# Mutations at the Interface of a Nanobody and a VRR-NUC Domain Protein

The target is a VRR-NUC domain-containing protein from Bacteroidota, a family associated with nuclease activity. The binder is a nanobody of 125 residues. Residues are numbered sequentially along each chain shown, not by an antibody scheme.

Target sequence: MQKEKKQSEDKIQSDCYVWFHNTYPTLRGLLCYNLNNSKNKIDGARNKAKGLIAGRSDMVLYYQSKAFMIEFKTSDGVQSAGQKDWQWLVTSNGFQYHIIRSLPEFQSLILSILK

Starting nanobody sequence: QVQLQESGGGLVQPGGSLRLSCAASGLISSIRNMGWFRQAPGKEREFVAMIRWSTGSTDYADSVKGRFTISRDNGKNTVYLQMDSLKPEDTAVYYCAALVVYYRSGGSEVYETSWGQGTQVTVSS

Backbone model:
Amino acid sequence: MQKEKKQSEDKIQSDCYVWFHNTYPTLRGLLCYNLNNSKNKIDGARNKAKGLIAGRSDMVLYYQSKAFMIEFKTSDGVQSAGQKDWQWLVTSNGFQYHIIRSLPEFQSLILSILK
Amino acid sequence: QVQLQESGGGLVQPGGSLRLSCAASGLISSIRNMGWFRQAPGKEREFVAMIRWSTGSTDYADSVKGRFTISRDNGKNTVYLQMDSLKPEDTAVYYCAALVVYYRSGGSEVYETSWGQGTQVTVSS
Repeated sequence: MQKEKKQSEDKIQSDCYVWFHNTYPTLRGLLCYNLNNSKNKIDGARNKAKGLIAGRSDMVLYYQSKAFMIEFKTSDGVQSAGQKDWQWLVTSNGFQYHIIRSLPEFQSLILSILK
Repeated sequence: QVQLQESGGGLVQPGGSLRLSCAASGLISSIRNMGWFRQAPGKEREFVAMIRWSTGSTDYADSVKGRFTISRDNGKNTVYLQMDSLKPEDTAVYYCAALVVYYRSGGSEVYETSWGQGTQVTVSS
């Protein structure tokens, strides 16, 4: 019996996005990808000057006047210090912050939000 | 599921000191951070200080660094804010806040902030 390989964060995120995109065509665009990485030190300085913040959530879902912060992690992944700082900032401003470790968890969250 | 009760506010002269307390009860195991925010009349609520529950590391707003100290009571679910060298601009309602985690059906982790009801601090000559 082959052990199931642990999925990467990127794989989990893309599977969740593809499922959302295909399942809810009328909500396309409301699940936004936050590209928060810089390619090099010079690019990093430029992006910081434009408001890039390390640790911002991987994705945000906008729905019915609310925003839902979504962070993807492997089954045993932990938040970075920057992710914890971002988490504190958004929750203290009244937003919920979600950690998603699998496609089924994401599906359950979306169904709950959409009712 | 987490209740927060502040105490220790009051009236104090400029240059004076106060110590605020915040006792947490309920689902204590869900707490990840505790801290203090404040709101002066006509202003938005602002961050003051925070202590991370698991590590004890602290963080402060620039406006209070060197004057305020956040700490946690050993063996209790209480945090303190020692406020020294108080200034009139420190006048505000001070709110205790806790970052808490809840688990949804379906297994995902949800983080929110729980708030206390606030305690008034007034710095006046």

All structures here are models, and every shift in binding is a prediction, not a measurement.

In the starting model, the nanobody's CDR3 does most of the work. Its Leu99 lies against the target's Gln87, Trp88 and Thr91, on a helix that also carries Ser92. Thr113 hydrogen-bonds and packs at Thr91 and Ser92. Further along CDR3, Glu109 and Tyr111 pair through their backbones with the target strand at Ile99 and Tyr97, and Glu109 also forms a salt bridge with the target's Arg101. Arg104 and Ser105 reach a second target helix, around Ser108, Leu109 and Ser112. Asn33 in CDR1, Met50 in CDR2 and the framework residue Phe37 add contacts to Trp88, while Arg52 in CDR2 pairs with the target's Asp85. This design is the first reference.

1. The first candidate carries Met34→Leu in CDR1 with Ser105→Gly and Glu109→Ala in CDR3. Met34 has no steady contact with the target; Ser105 gives a backbone hydrogen bond to the target's Ser108; Glu109 pairs with Ile99 through its backbone, packs on it, and forms the salt bridge with Arg101. Binding to the target after these three mutations is predicted to be reduced, tentatively, so the reference stays. The model does not place the candidate reliably, so its new contacts cannot be read. Alanine has no charge to offer Arg101, which may contribute, but the three mutations cannot be separated here.

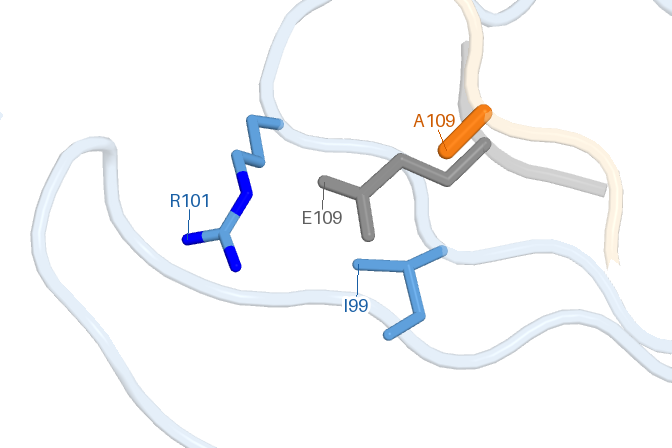
Glu109→Ala near the target's Ile99 and Arg101, with the old side chain in gray, the new one in orange and the target's residues in blue. Dashes in these pictures mark polar contacts in a single prediction; the text goes by what most predictions agree on, which may be fewer bonds.

2. The next candidate makes a single mutation, Met34→Val, at the CDR1 position that has no steady contact with the target. With Met34→Val in place, binding to the target is predicted to be about the same as for the reference, which is kept. Valine makes no steady contact either. Exchanging one nonpolar side chain for a smaller one away from the target probably changes little at the interface.

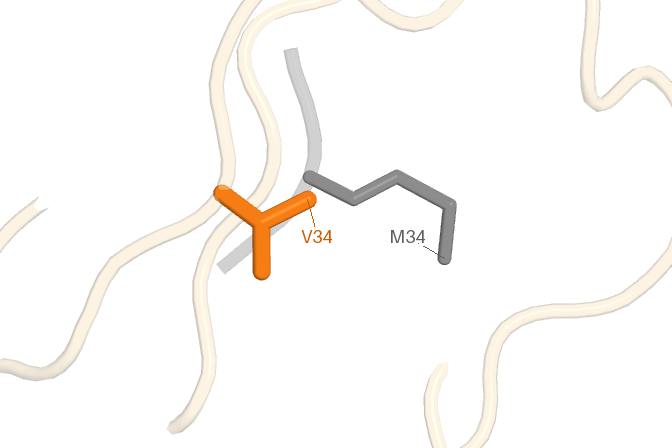
Met34→Val, with no target residue close enough to be drawn.

3. Three CDR3 mutations come together: Leu99→Ser, Arg104→Ala and Ser105→Leu. Leu99 packs on the target's Gln87, Trp88 and Thr91; Arg104 packs on Leu109 and hydrogen-bonds to Ser112; Ser105 gives its backbone hydrogen bond to Ser108. The predicted effect of the trio on binding, judged against the reference, is neutral, and the reference stays. Ser99 now hydrogen-bonds to Gln87 and still packs on Trp88, while Ala104 and Leu105 touch nothing steadily. The binder's Ala97 gains packing on Trp88, but Met50, Arg52 and Val110 lose contacts. The gains may offset some losses, though the contact list alone would suggest a poorer result.

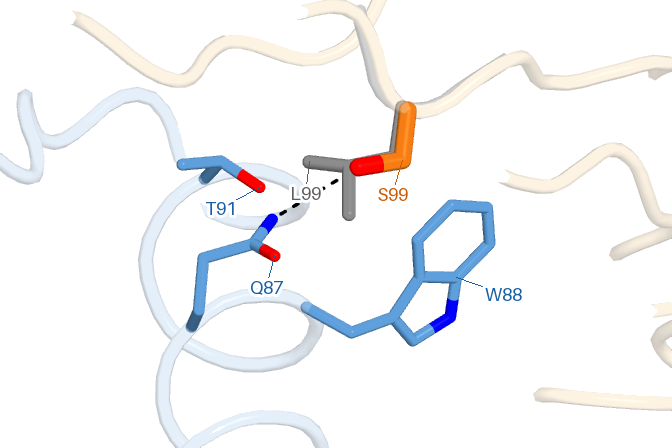
Leu99→Ser near the target's Gln87, Trp88 and Thr91.

4. Tyr111→His changes the CDR3 residue that packs on the target's Gln87, Tyr97 and Ile99 and pairs with Tyr97 through its backbone. Binding to the target after Tyr111→His is predicted to be reduced, tentatively, and the reference is retained. No trustworthy position emerges for the new side chain. Histidine's smaller, more polar ring is probably a poorer match for this broad packing surface.

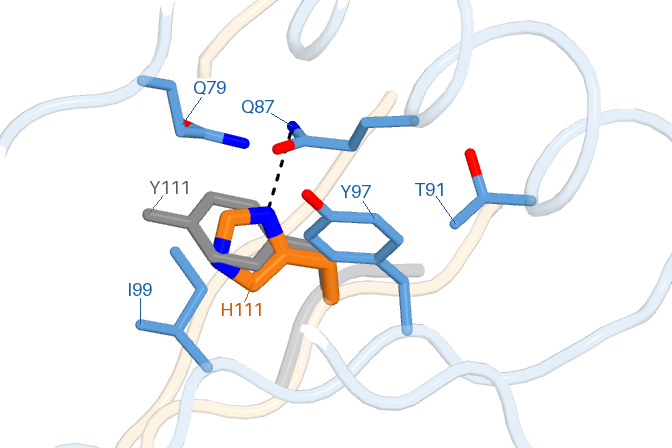
Tyr111→His near the target's Gln79, Gln87, Thr91, Tyr97 and Ile99.

5. Arg52→Lys, in CDR2, replaces the residue that forms a salt bridge with the target's Asp85. With Arg52→Lys in place, binding to the target is predicted to be stronger than for the reference, and this candidate becomes the new reference. Lys52 keeps the positive charge but makes no steady contact in the model. Elsewhere, the binder's Ser108 now packs on the target's Glu105. These contacts do not explain the gain.

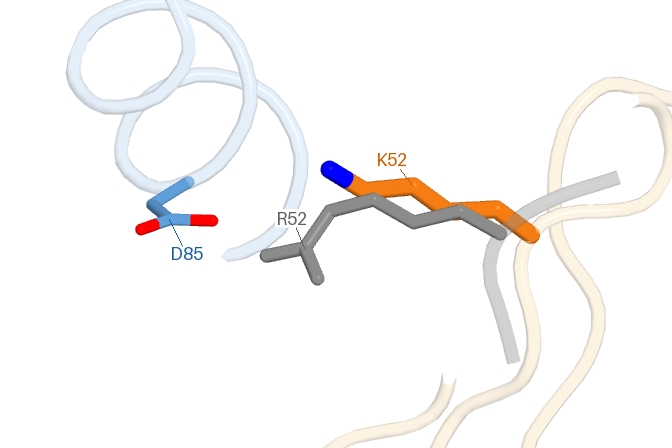
Arg52→Lys near the target's Asp85.

6. Val110→Asp, Tyr111→Phe and Thr113→Pro alter three neighboring parts of CDR3. Val110 packs on the target's Gln96 and His98; Tyr111 packs on Gln87, Tyr97 and Ile99 and pairs with Tyr97 through its backbone; Thr113 packs on Thr91 and Ser92 and hydrogen-bonds to both. The predicted effect of the trio on binding, judged against the reference, is a large reduction, and the reference stands. The model gives no dependable placement for any of the three. Proline lacks threonine's hydroxyl and aspartate puts a charge where valine packed, so either may contribute; the share of each mutation remains unknown.

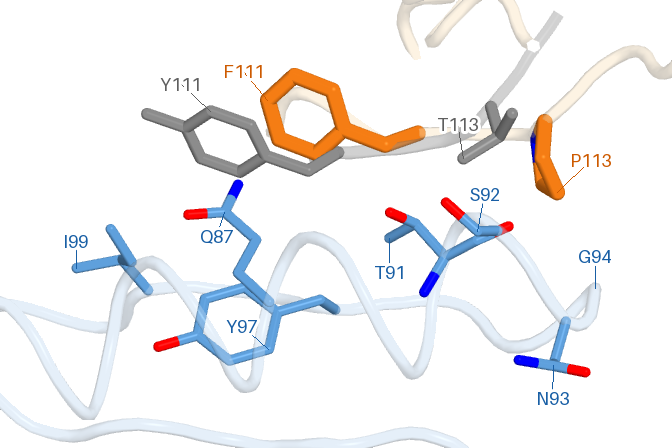
Tyr111→Phe and Thr113→Pro near the target's Gln87, Thr91, Ser92, Asn93, Gly94, Tyr97 and Ile99.

7. This candidate combines Ser105→Gly, Ser108→Thr and Glu112→Tyr, all in CDR3. In the reference, Ser105 gives a backbone hydrogen bond to the target's Ser108, the binder's own Ser108 packs on the target's Glu105, and Glu112 packs on and hydrogen-bonds to Gln96. Binding to the target after these mutations is predicted to be greatly reduced, and the reference does not change. The new side chains have no reliably modeled positions. Tyrosine replaces a charged side chain with a bulky aromatic one, a possible source of trouble, but the trio does not isolate it.

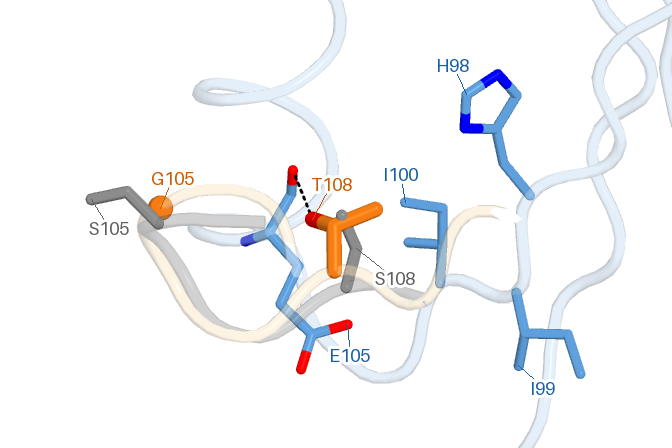
Ser108→Thr and Ser105→Gly near the target's His98, Ile99, Ile100 and Glu105.

8. Glu109→His tests the CDR3 residue that pairs with the target's Ile99 through its backbone, packs on it, and forms a salt bridge with Arg101. With Glu109→His in place, binding to the target is predicted to be far weaker than for the reference, which is kept. The histidine cannot be placed with confidence. It lacks glutamate's negative charge, so loss of the attraction to Arg101 is a likely reason.

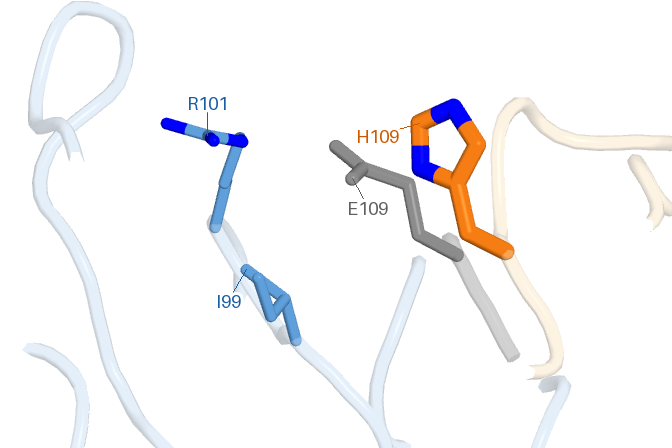
Glu109→His, laid onto the earlier design's pose, near the target's Ile99 and Arg101.

9. Gly106→Arg puts a long, charged side chain on a CDR3 glycine that makes only slight contact with the target's Glu105 and Ser108. The predicted effect of Gly106→Arg on binding, judged against the reference, is a large reduction, and the reference remains. The arginine's position is uncertain in the model. Although Glu105 could attract a positive charge, the added bulk probably does not fit where glycine sat so close to the target.

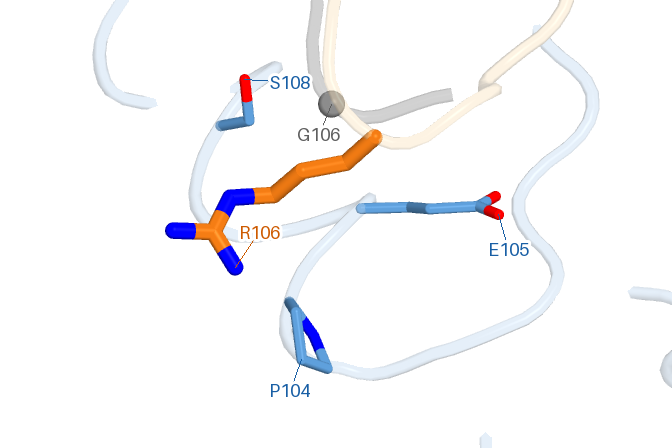
Gly106→Arg near the target's Pro104, Glu105 and Ser108.

10. Thr113→Met changes the CDR3 residue that packs on the target's Thr91 and Ser92 and hydrogen-bonds to both. Binding to the target after Thr113→Met is predicted to be improved, tentatively, and the candidate becomes the new reference. Met113 gives up the hydrogen bonds but packs on Trp88 as well as Thr91 and Ser92; the binder's Glu112 loses its packing on Gln96. The longer, nonpolar side chain probably gains more against Trp88 than the lost polar contacts cost.

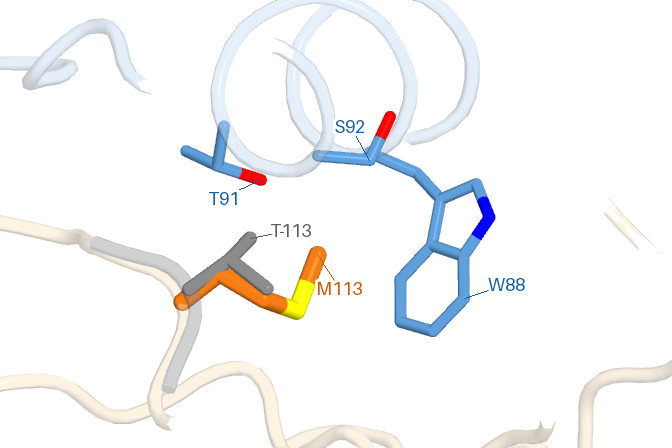
Thr113→Met near the target's Trp88, Thr91 and Ser92.

11. Met34→Val in CDR1, Ser54→Thr in CDR2 and Ser108→Gly in CDR3 come together. Met34 now grazes the target's Trp88, Ser54 has no steady contact, and the binder's Ser108 packs on the target's Glu105. With the three in place, binding to the target is predicted to be stronger than for the reference, and all three are carried forward in the new one. Val34 still only grazes Trp88, and Thr54 still touches nothing steadily. Gly108 forms a backbone hydrogen bond to Glu105. That new bond may help, but the gain cannot be assigned to any one mutation.

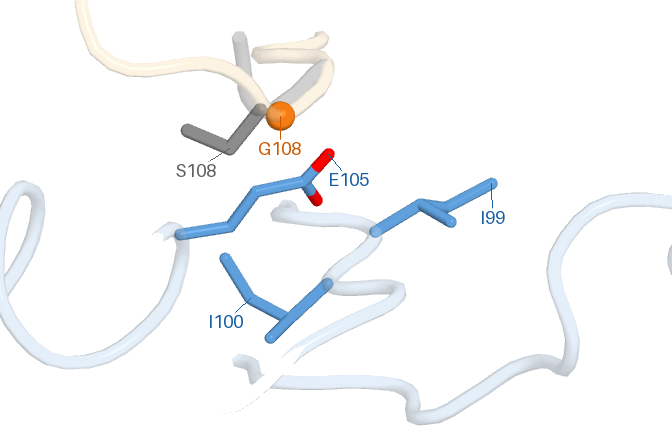
Ser108→Gly near the target's Ile99, Ile100 and Glu105.

12. Glu109→Ala appears here alone. In the current reference, Glu109 still pairs with the target's Ile99 through its backbone, packs on it, and forms the salt bridge with Arg101. The predicted effect of Glu109→Ala on binding, judged against the reference, is a large reduction, and the mutation is not kept. The model settles on no reliable position for the alanine. As with histidine, the negative charge facing Arg101 is gone, and its loss is the likeliest reason.

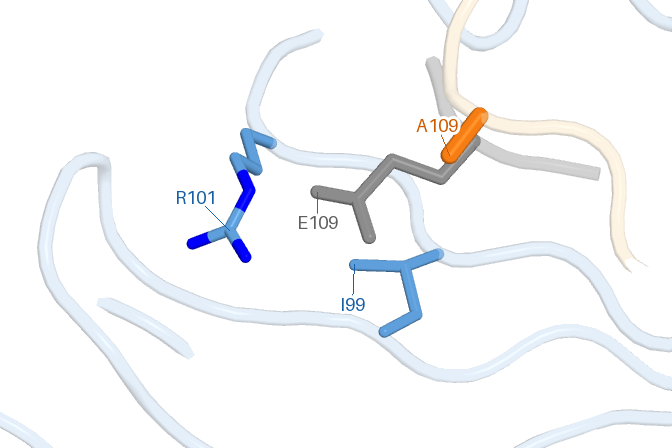
Glu109→Ala, laid onto the earlier design's pose, near the target's Ile99 and Arg101.

13. Arg104→Leu, Gly107→Asn and Tyr111→Arg fall along CDR3. Arg104 hydrogen-bonds through its side chain to the target's Ser108 and packs on Leu109; Gly107 lightly touches Glu105; Tyr111 packs on Gln87, Tyr97 and Ile99 and pairs with Tyr97 through its backbone. Binding to the target after these mutations is predicted to be greatly reduced, so the reference holds. None of the new side chains is placed dependably. Leucine cannot replace arginine's hydrogen bonds, and arginine lacks tyrosine's aromatic ring; either change may matter, but the trio leaves their shares open.

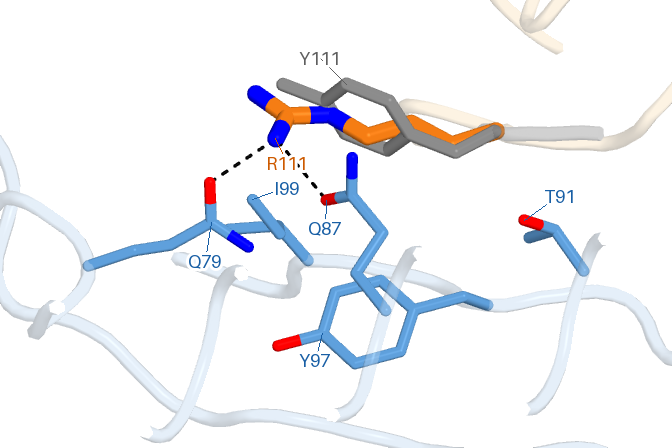
Tyr111→Arg near the target's Gln79, Gln87, Thr91, Tyr97 and Ile99.

14. Leu99→Phe enlarges the CDR3 side chain that packs on the target's Gln87, Trp88 and Thr91. With Leu99→Phe in place, binding to the target is predicted to be far weaker than for the reference, which stays. Phe99 packs on the same three residues, but the binder's Asn33 and Met50 both lose their contacts with Trp88. The bulkier ring may crowd out these neighbors.

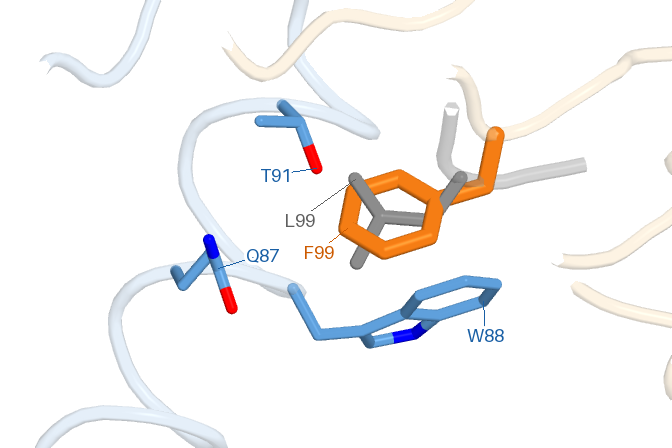
Leu99→Phe near the target's Gln87, Trp88 and Thr91.

15. Gly35→Leu adds a side chain at a CDR1 glycine that makes only marginal contact with the target's Trp88. The predicted effect of Gly35→Leu on binding, judged against the reference, is a large reduction, and the glycine is retained. The model does not fix the leucine's position. Leucine is nonpolar, like much of what surrounds Trp88, so its size is a likelier problem than its polarity.

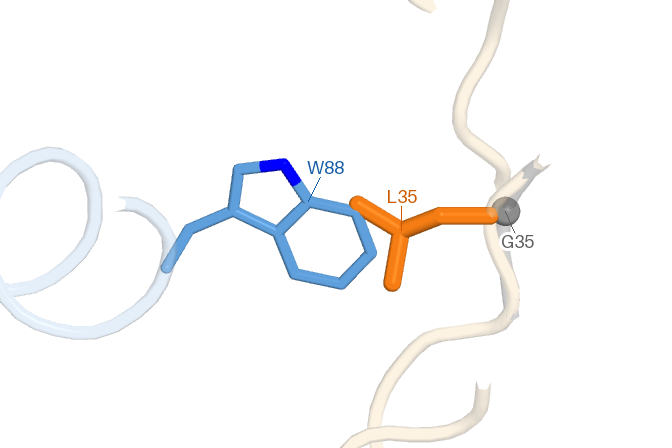
Gly35→Leu, laid onto the earlier design's pose, near the target's Trp88.

16. Ile28→Thr in CDR1, Thr54→Ser in CDR2 and Glu109→Ala in CDR3 form the next candidate. Ile28 and Thr54 have no steady target contact; Glu109 keeps its backbone pairing with Ile99, its packing there and its salt bridge with Arg101. Binding to the target after these mutations is predicted to be greatly reduced, and the reference is unchanged. Ala109 retains the backbone pairing but loses the packing and the salt bridge, while the binder's Arg104 loses its hydrogen bonds to Ser108. The backbone pairing alone is apparently not enough, although the other two mutations may also contribute.

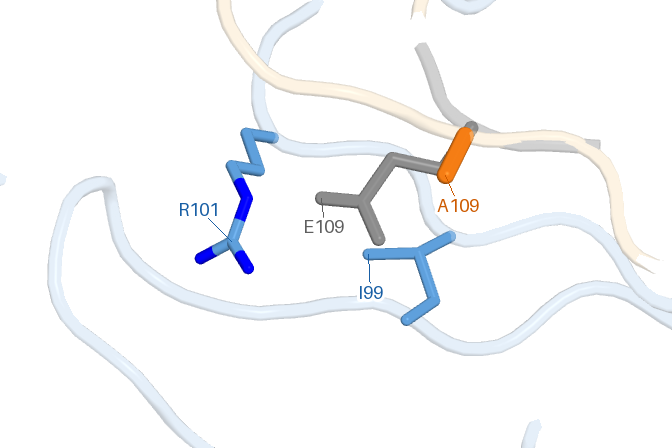
Glu109→Ala near the target's Ile99 and Arg101.

17. Leu99→His places a polar ring where leucine packs on the target's Gln87, Trp88 and Thr91. With Leu99→His in place, binding to the target is predicted to be far weaker than for the reference, so leucine stays. His99 packs on Trp88 and hydrogen-bonds to Thr91, but its contact with Gln87 is gone, as is the binder's Asn33 contact with Trp88. The new hydrogen bond probably does not repay the lost packing.

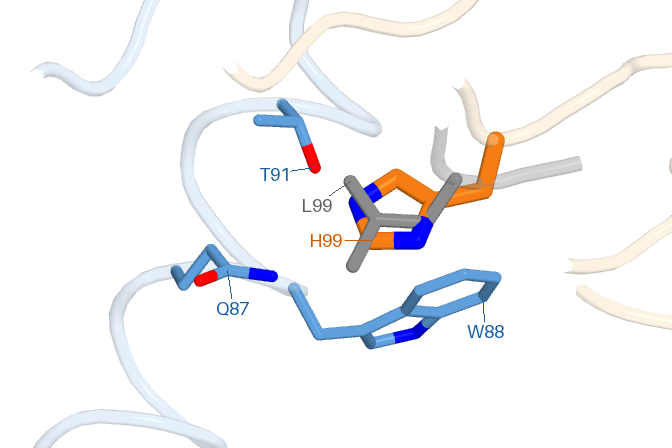
Leu99→His near the target's Gln87, Trp88 and Thr91.

The best design overall is the candidate from paragraph 11, which combines Met34→Val, Arg52→Lys, Ser54→Thr, Ser108→Gly and Thr113→Met. Its binding is predicted to be far stronger than that of the starting nanobody, though confidence in the modeled interface is only moderate.

Final nanobody sequence: QVQLQESGGGLVQPGGSLRLSCAASGLISSIRNVGWFRQAPGKEREFVAMIKWTTGSTDYADSVKGRFTISRDNGKNTVYLQMDSLKPEDTAVYYCAALVVYYRSGGGEVYEMSWGQGTQVTVSS

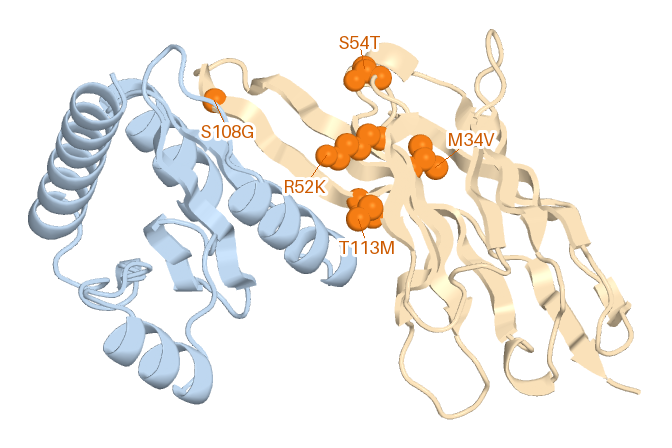
The whole final complex, with the target in pale blue, the binder in pale orange and the side chains that differ from the start as orange spheres.

Taken together, the predictions favor a binder that covers the target's Trp88 with well-fitted nonpolar side chains. Position 113 favors methionine over threonine. At position 99, leucine is favored over phenylalanine or histidine; serine is neutral only in a trio on an earlier reference, so its own effect is unknown. Position 109 favors glutamate, whose negative charge suits the target's Arg101: both single replacements, alanine and histidine, are predicted to be much worse. Position 111 favors tyrosine against Gln87, Tyr97 and Ile99; histidine alone is predicted to be worse, while phenylalanine and arginine are tested only in groups.

Near the target's Glu105, the predictions favor keeping Gly106 rather than adding a large side chain, and Gly108 belongs to a favorable trio without being proven on its own. Gly35, beside Trp88, is likewise best left small. Position 104 is less clear, since its replacements appear only in groups, one neutral and one much worse. Lysine is favored at position 52 for reasons the contacts do not show. What the predictions advise against, then, is bulk at the close-fitting glycines, loss of the charge at 109, and exchange of the packing at 99 for a hydrogen bond.